Target, Carrier domain-containing protein: MTPAEIRDEILDILEDISPDDDLENLDDAKPFREQLELDSMDFLDIVMELRKRHRVQIPEEDYGNLASMSSTVSYLEPKMKDIVKS

Starting nanobody binder, numbered sequentially rather than by an antibody scheme: EVQLVESGGGVVQPGGSLRLSCAASGFTFSNYYMYWYRQAAGIERELIASITTRGTAFYVDSVKGRFTISRDNSENTMYLQMNSLRAEDTGLYYCAAVDRHAKPSLNIDDDLYWGQGTLVTVSS

Structure prediction before any mutation:
Amino acid sequence: MTPAEIRDEILDILEDISPDDDLENLDDAKPFREQLELDSMDFLDIVMELRKRHRVQIPEEDYGNLASMSSTVSYLEPKMKDIVKS
Amino acid sequence: EVQLVESGGGVVQPGGSLRLSCAASGFTFSNYYMYWYRQAAGIERELIASITTRGTAFYVDSVKGRFTISRDNSENTMYLQMNSLRAEDTGLYYCAAVDRHAKPSLNIDDDLYWGQGTLVTVSS
């Protein structure tokens, strides 16, 4: 998956988790927690959705890389480069 | 009890086609992410295709354009249409599933239910 495709995938997950938040005005450089009403269980839901959708493992020590859209896409790109969306 | 039963494997010539089925029972099928894995002799199982609860499909590069994963929630069945088969596609094909609501912090692949596998042989 390309960085743009990964970004769209994360947006799709966030719509499932936080359907009332405005995702169209998301600042990719800002932390998710400053822009969205996410609690710690919502964050774990993002991690588990990536695992369930793509069998991508994210170690707990790497959770800090998932703080913003930009850092999340950068973290996932090498892990997801060989996955092709239909 | 969760059960996954694969069928449709067989012997086929290169360039041929097969359609695999995975019949599911013992759970609410529409809540499950579904997968196809394959295992060639002497190699670890590899994920080749996945399909979300909403029907979005993902593939590894080696099968994209040749294989199509699909699901029919009314029949509790997942399919793999395999076209343009090659000798390297020979192996044991497994379906796997996970509940979208499964608890977090599980080890990778420990949350999967597995079928028994169906053998595909591509030879001239």
């Amino acid at each position: 998956m390309t960085p743009a495709e990964i970004r769209d995938e994360i947006l799709d997950i966030l719509e499932d988790i936080s359907p009332d938040d405005d995702l169209e005005n998301l600042d990719d450089a800002k932390p998710f927690r400053e822009q969205l009403e996410l609690d710690s269980m919502d964050f774990l839901d993002i991690v588990m959705e990536l695992r369930k959708r793509h069998r991508v493992q994210i170690p707990e020590e790497d959770y800090g890389n998932l703080a913003s859209m930009s850092s999340t896409v950068s973290y996932l790109e090498p892990k997801m480069k060989d996955i092709v969306k239909s | 009890e969760v059960q996954l039963v694969e069928s449709g494997g067989g012997v086929v010539q290169p360039g041929g086609s097969l359609r695999l089925s995975c019949a599911a029972s013992g759970f609410t099928f529409s809540n499950y992410y579904m997968y196809w894995y394959r295992q060639a002799a002497g190699i670890e199982r590899e994920l080749i295709a996945s399909i979300t609860t909403r029907g979005t499909a993902f593939y590894v590069d080696s099968v994209k354009g040749r294989f199509t994963i699909s699901r029919d929630n009314s029949e509790n069945t997942m399919y793999l249409q395999m076209n343009s088969l090659r000798a390297e596609d020979t192996g044991l094909y497994y379906c796997a599933a996970v509940d979208r609501h499964a608890k977090p912090s599980l080890n990778i692949d420990d949350d999967l239910y597995w079928g028994q596998g169906t053998l595909v042989t591509v030879s001239s």

All structures and effects on binding here are computed predictions, not measurements.

## Round 1

Problem: True or false: Ile108Val, in the binder's CDR3 loop, strengthens binding.

Solution: False; predicted binding weakens. Ile108 rests against target Arg51, Arg55 and Gln57. Valine is a carbon shorter and may cover them less well, but the variant cannot be placed reliably.

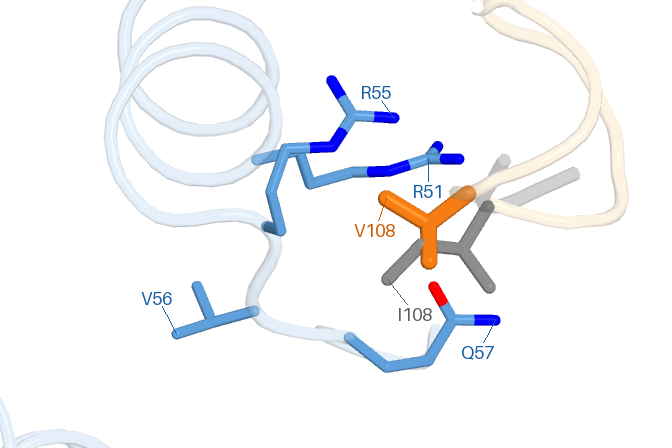
Ile108Val, old side chain gray and new orange, with target Arg51, Arg55 and Gln57 in blue. In every panel, a dashed line is a polar contact in that particular model; the description keeps to bonds found in a majority of the models.

## Round 2

Problem: How does Tyr35Arg, in CDR1, affect the bound state?

Solution: The modelled complex is destabilised. Tyr35 hydrogen-bonds to the target's Lys52 backbone and to Arg55, which it also lies against. No dependable pose emerges for arginine, which Arg55 may repel.

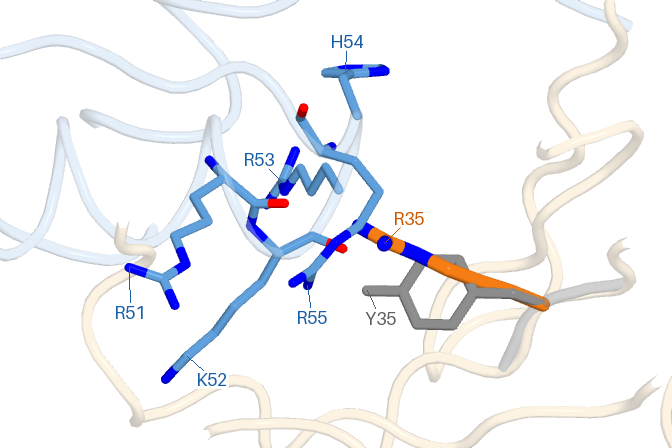
Tyr35Arg overlaid on the earlier pose, near target Lys52 and Arg55.

## Round 3

Problem: Will Phe58Glu/Ala102Trp let the binder engage more strongly?

Solution: No, it is predicted to engage less strongly. In CDR2, Phe58 nestles among target Met1, His54, Ile83 and Lys85; in CDR3, the Ala102 backbone hydrogen-bonds to target Lys52. The new arrangement is uncertain, and neither mutation can be blamed alone.

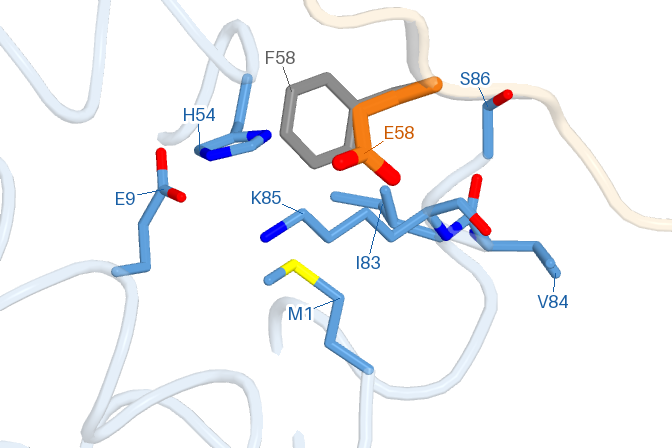
Phe58Glu overlaid on the earlier pose, near target Met1, His54, Ile83 and Lys85.

## Round 4

Problem: Does Phe58Arg make a worse binder than the best design so far?

Solution: Yes, computed binding is worse. The variant has no clear placement, but the site around target Met1 and Ile83 may prefer an aromatic ring to either charge.

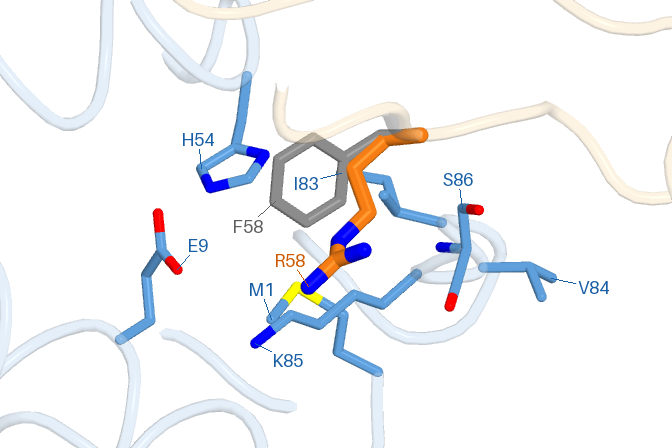
Phe58Arg overlaid on the earlier pose, near target Met1, His54 and Ile83.

## Round 5

Problem: Does His101Ser, in CDR3, tend to improve or spoil binding?

Solution: It tends to spoil predicted binding. His101 only grazes target Lys52, and the variant's pose is unresolved, so contacts do not explain the loss.

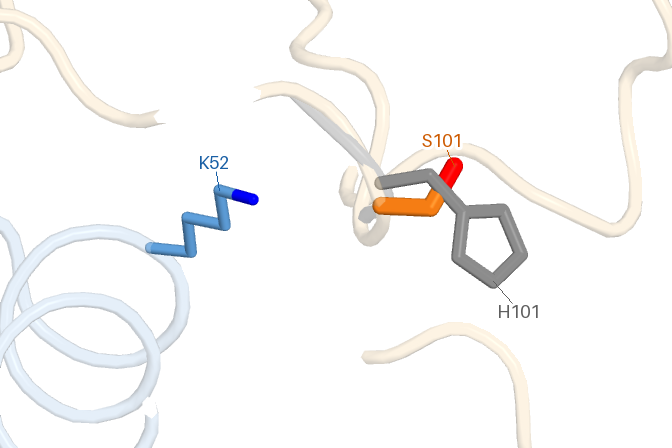
His101Ser overlaid on the earlier pose, near target Lys52.

## Round 6

Problem: Would Ile108Glu compromise the binder's hold?

Solution: Unlikely; the predicted hold tightens greatly, and the mutation is kept. Packing against target Arg51, Arg55 and Gln57 gives way to a hydrogen bond from the Glu108 backbone to Arg51. Binder Asp111 gains packing against Arg51, while binder Tyr35 and Asp99 lose hydrogen bonds to target Arg55 and Lys52, respectively. An acid plausibly suits this positive patch, although Glu108 forms no salt bridge.

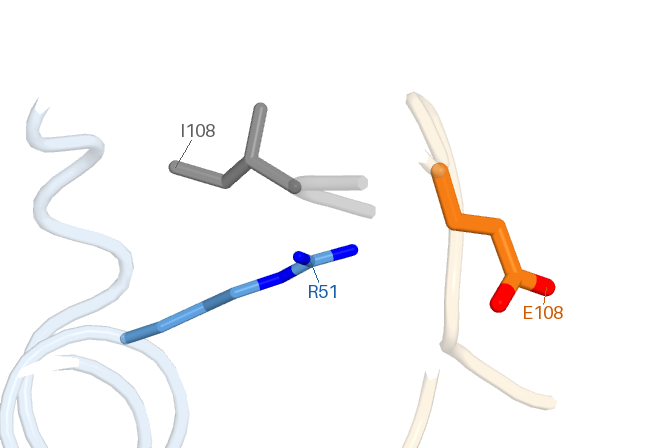
Ile108Glu near target Arg51, with the old binder overlaid on the new pose.

## Round 7

Problem: True or false: adding Lys103Arg/Leu112Ile in CDR3 strengthens binding.

Solution: False; modelled binding weakens. Arg103 preserves the salt bridge to target Asp45, but Ile112 scarcely reaches target Arg55, where leucine packed. Binder Asp111 also loses its packing against target Arg51. Looser packing may be responsible, though neither mutation is tested alone.

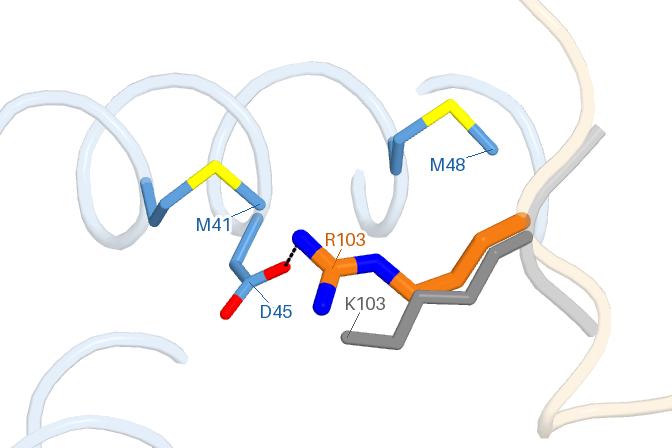
Lys103Arg with target Met41, Asp45 and Met48.

## Round 8

Problem: What does Arg100His/Leu106Tyr, in CDR3, do to the bound state?

Solution: It is predicted to destabilise it. Position 100 keeps its backbone hydrogen bond to target Lys52. Leu106 lies against target Leu44 and Met48; tyrosine retains only Met48 and adds a backbone hydrogen bond to target Arg51. Either lost charge or poorer hydrophobic fit could matter.

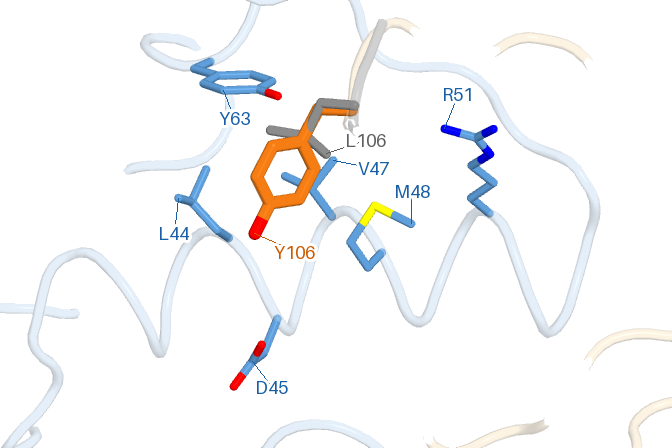
Leu106Tyr with target Leu44, Met48 and Arg51.

## Round 9

Problem: Will Asp99Phe/Asp111Leu, in CDR3, make the binder engage more strongly?

Solution: No, far weaker engagement is expected. Asp99 merely brushes target Lys52, but Asp111 forms salt bridges with target Arg51 and Arg55, which leucine cannot make. That is a plausible cost, though the mutations come together and leave the pose in doubt.

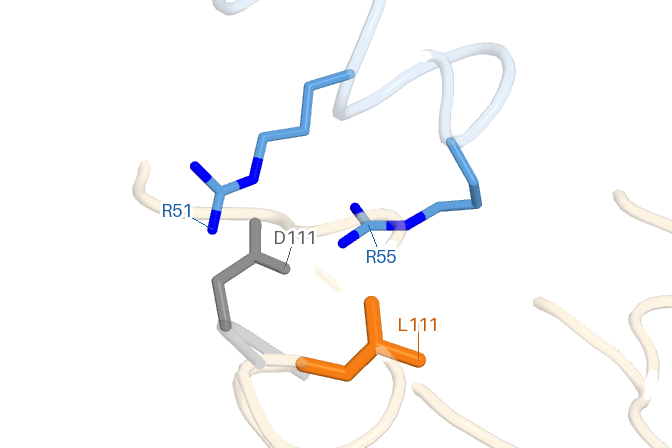
Asp111Leu overlaid on the earlier pose, near target Arg51 and Arg55.

## Round 10

Problem: Is the binder worse after Ala57Tyr, in CDR2?

Solution: Yes, predicted binding is much worse. The backbone-to-backbone hydrogen bond with target Ser86 survives, and the ring adds packing there. Elsewhere, binder Arg100 comes close to target Arg53. These like charges may repel, but the contacts do not clearly explain so large a loss.

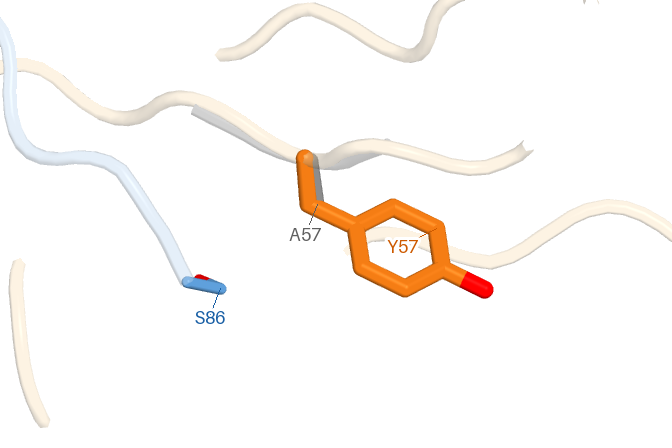
Ala57Tyr with target Ser86.

## Round 11

Problem: Is Thr56Gln, in CDR2, likely to improve or spoil binding?

Solution: It improves computed binding and is carried forward with Ile108Glu. Threonine hardly reaches target Lys85, whereas glutamine settles against it, probably because its longer side chain spans the gap.

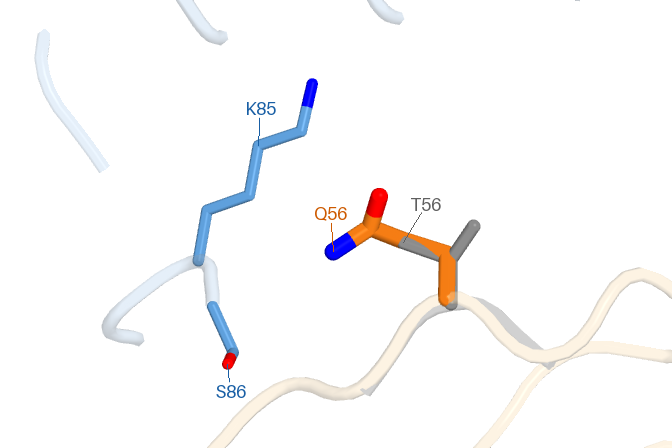
Thr56Gln with target Lys85 and Ser86.

## Round 12

Problem: Would Arg100Asn loosen the binder's hold?

Solution: Yes, the modelled hold loosens sharply. The backbone hydrogen bond to target Lys52 remains, and binder Tyr35, Ser50 and Lys64 gain hydrogen bonds. However, binder Gln56 and Val98 lose their packing against target Lys85 and Lys52, respectively. That packing, or arginine's charge, may outweigh the new bonds.

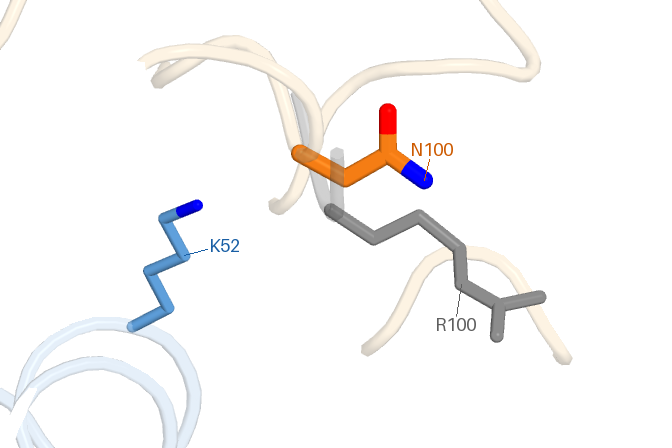
Arg100Asn with target Lys52.

## Round 13

Problem: True or false: Val98Ile/Glu108Asp, in CDR3, strengthens binding.

Solution: True; predicted binding improves, and both mutations join the best design so far. Ile98 leans on target Lys52 as valine did, with an extra carbon. Glu108 by now only skims target Arg51 and Gln57, whereas Asp108 restores the backbone hydrogen bond to Arg51 and keeps the negative charge. Either mutation could supply the gain.

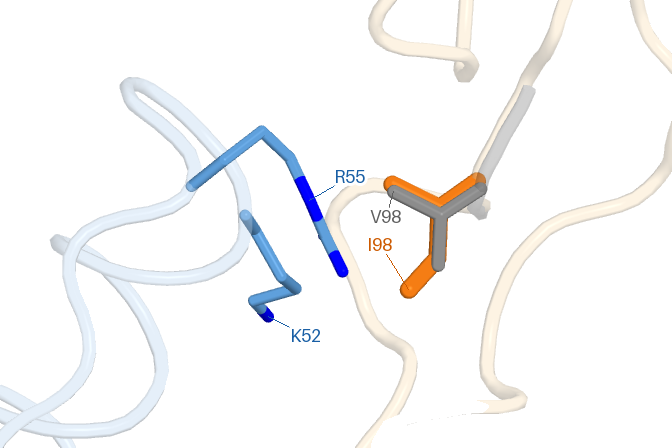
Val98Ile with target Lys52 and Arg55.

## Round 14

Problem: How would you characterise the impact of Tyr33Asn/Lys103Ala on the bound state?

Solution: The computed complex is greatly destabilised. In CDR1, Tyr33 hydrogen-bonds to target Glu49 and Arg53 and packs against both and Lys52. Binder Lys103 pairs with target Asp45 and touches Met48. Both replacements are shorter and may forfeit these contacts, but no trustworthy pose confirms this.

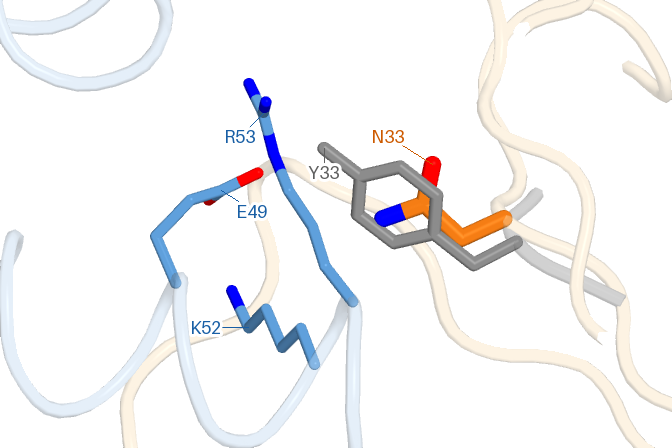
Tyr33Asn with target Glu49, Lys52 and Arg53.

## Round 15

Problem: Will Tyr33Asn alone let the binder engage more strongly?

Solution: No, predicted engagement is far weaker, even with binder Lys103 intact. Asparagine offers only a hydrogen bond to the target's Lys52 backbone, and binder Gln56 loses its packing against target Lys85. A small amide apparently cannot replace tyrosine's broad ring and far-reaching hydroxyl.

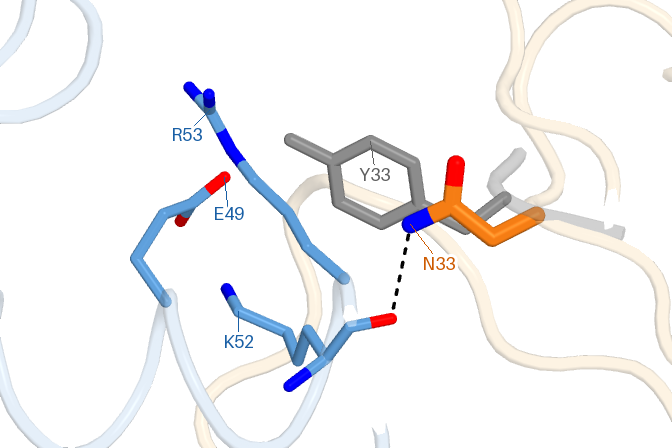
Tyr33Asn beside target Glu49, Lys52 and Arg53.

## Round 16

Problem: Does Ala102Pro leave the binder worse than the best design so far?

Solution: Yes, it is expected to bind far worse. The Ala102 backbone hydrogen-bonds to target Lys52. Proline restricts backbone geometry and may distort this part of the loop, though the variant's placement is uncertain.

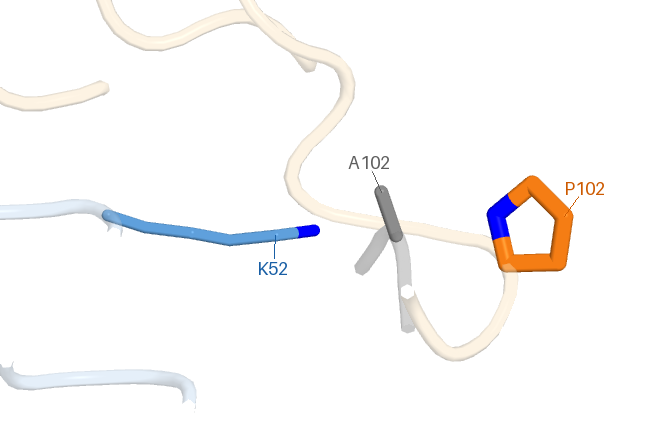
Ala102Pro with target Lys52.

## Round 17

Problem: Does Ser50Trp/Pro104Ser tend to improve or spoil binding?

Solution: It is predicted to do neither and is not kept. In CDR2, Ser50 hardly meets target Arg53, whereas tryptophan hydrogen-bonds to that residue's backbone and to target His54, and rests on Ile83. In CDR3, Ser104 gives up most of proline's packing against target Met48 and Lys52, and binder Lys103 loses its salt bridge to target Asp45. Gains and losses may cancel.

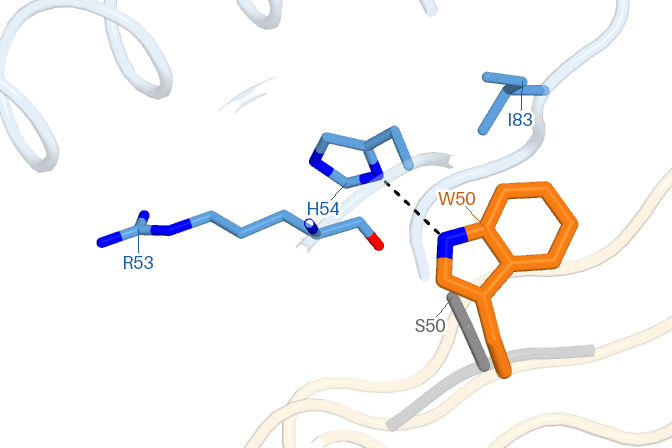
Ser50Trp with target Arg53, His54 and Ile83.

## Round 18

Problem: Would Asp108Phe/Asp109Ser, in CDR3, compromise the hold?

Solution: Yes, the predicted hold suffers severely. The Asp108 backbone hydrogen-bonds to target Arg51, while Asp109 lightly touches target Arg51 and Gln57. The variant has no reliable pose, but removing both acids probably suits this positive patch poorly.

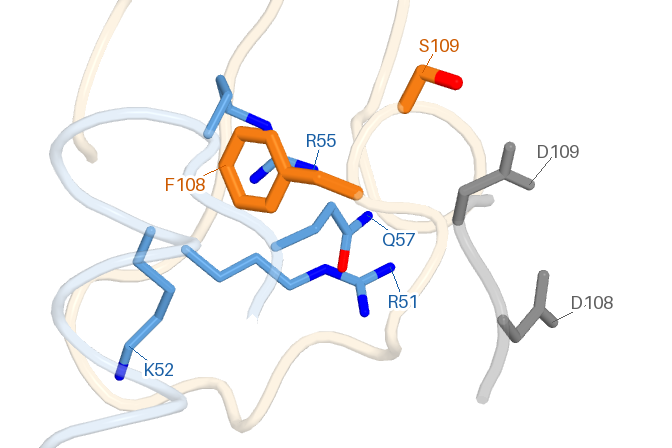
Asp108Phe/Asp109Ser overlaid on the earlier pose, near target Arg51, Arg55 and Gln57.

## What the predictions favour

The best design overall carries Thr56Gln/Val98Ile/Ile108Asp and is predicted to bind far better than the starting nanobody.

Its sequence: EVQLVESGGGVVQPGGSLRLSCAASGFTFSNYYMYWYRQAAGIERELIASITTRGQAFYVDSVKGRFTISRDNSENTMYLQMNSLRAEDTGLYYCAAIDRHAKPSLNDDDDLYWGQGTLVTVSS

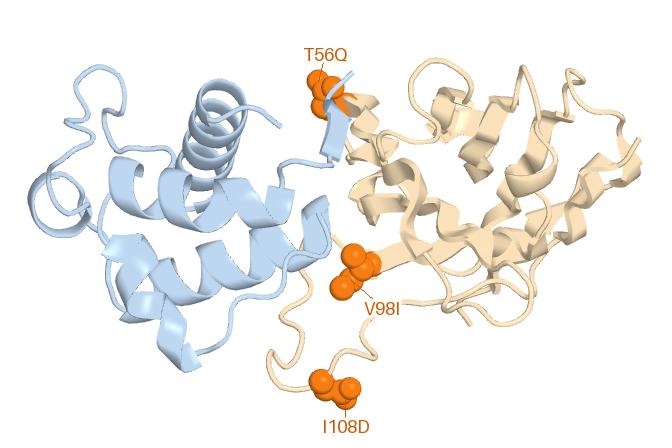
The final complex, target pale blue and binder pale orange, with mutated side chains as orange spheres.

The predictions favour an acidic CDR3 stretch facing target Arg51 and Arg55, with an acid at binder position 108 and Asp111 supplying salt bridges. They also favour binder aromatics: Tyr33 and Tyr35 around target Lys52, and Phe58 against target Met1 and Ile83. Binder Gln56, Ile98, Leu106 and Leu112 provide packing, while Arg100 and Lys103 pair with target Asp16 and Asp45 in the final model.

In the binder, the predictions argue against replacing those aromatics with charged or small residues, stripping acids from CDR3, shortening Arg100 or His101, and putting tyrosine at 57 or proline at 102. Extra contacts alone do not ensure better predicted binding.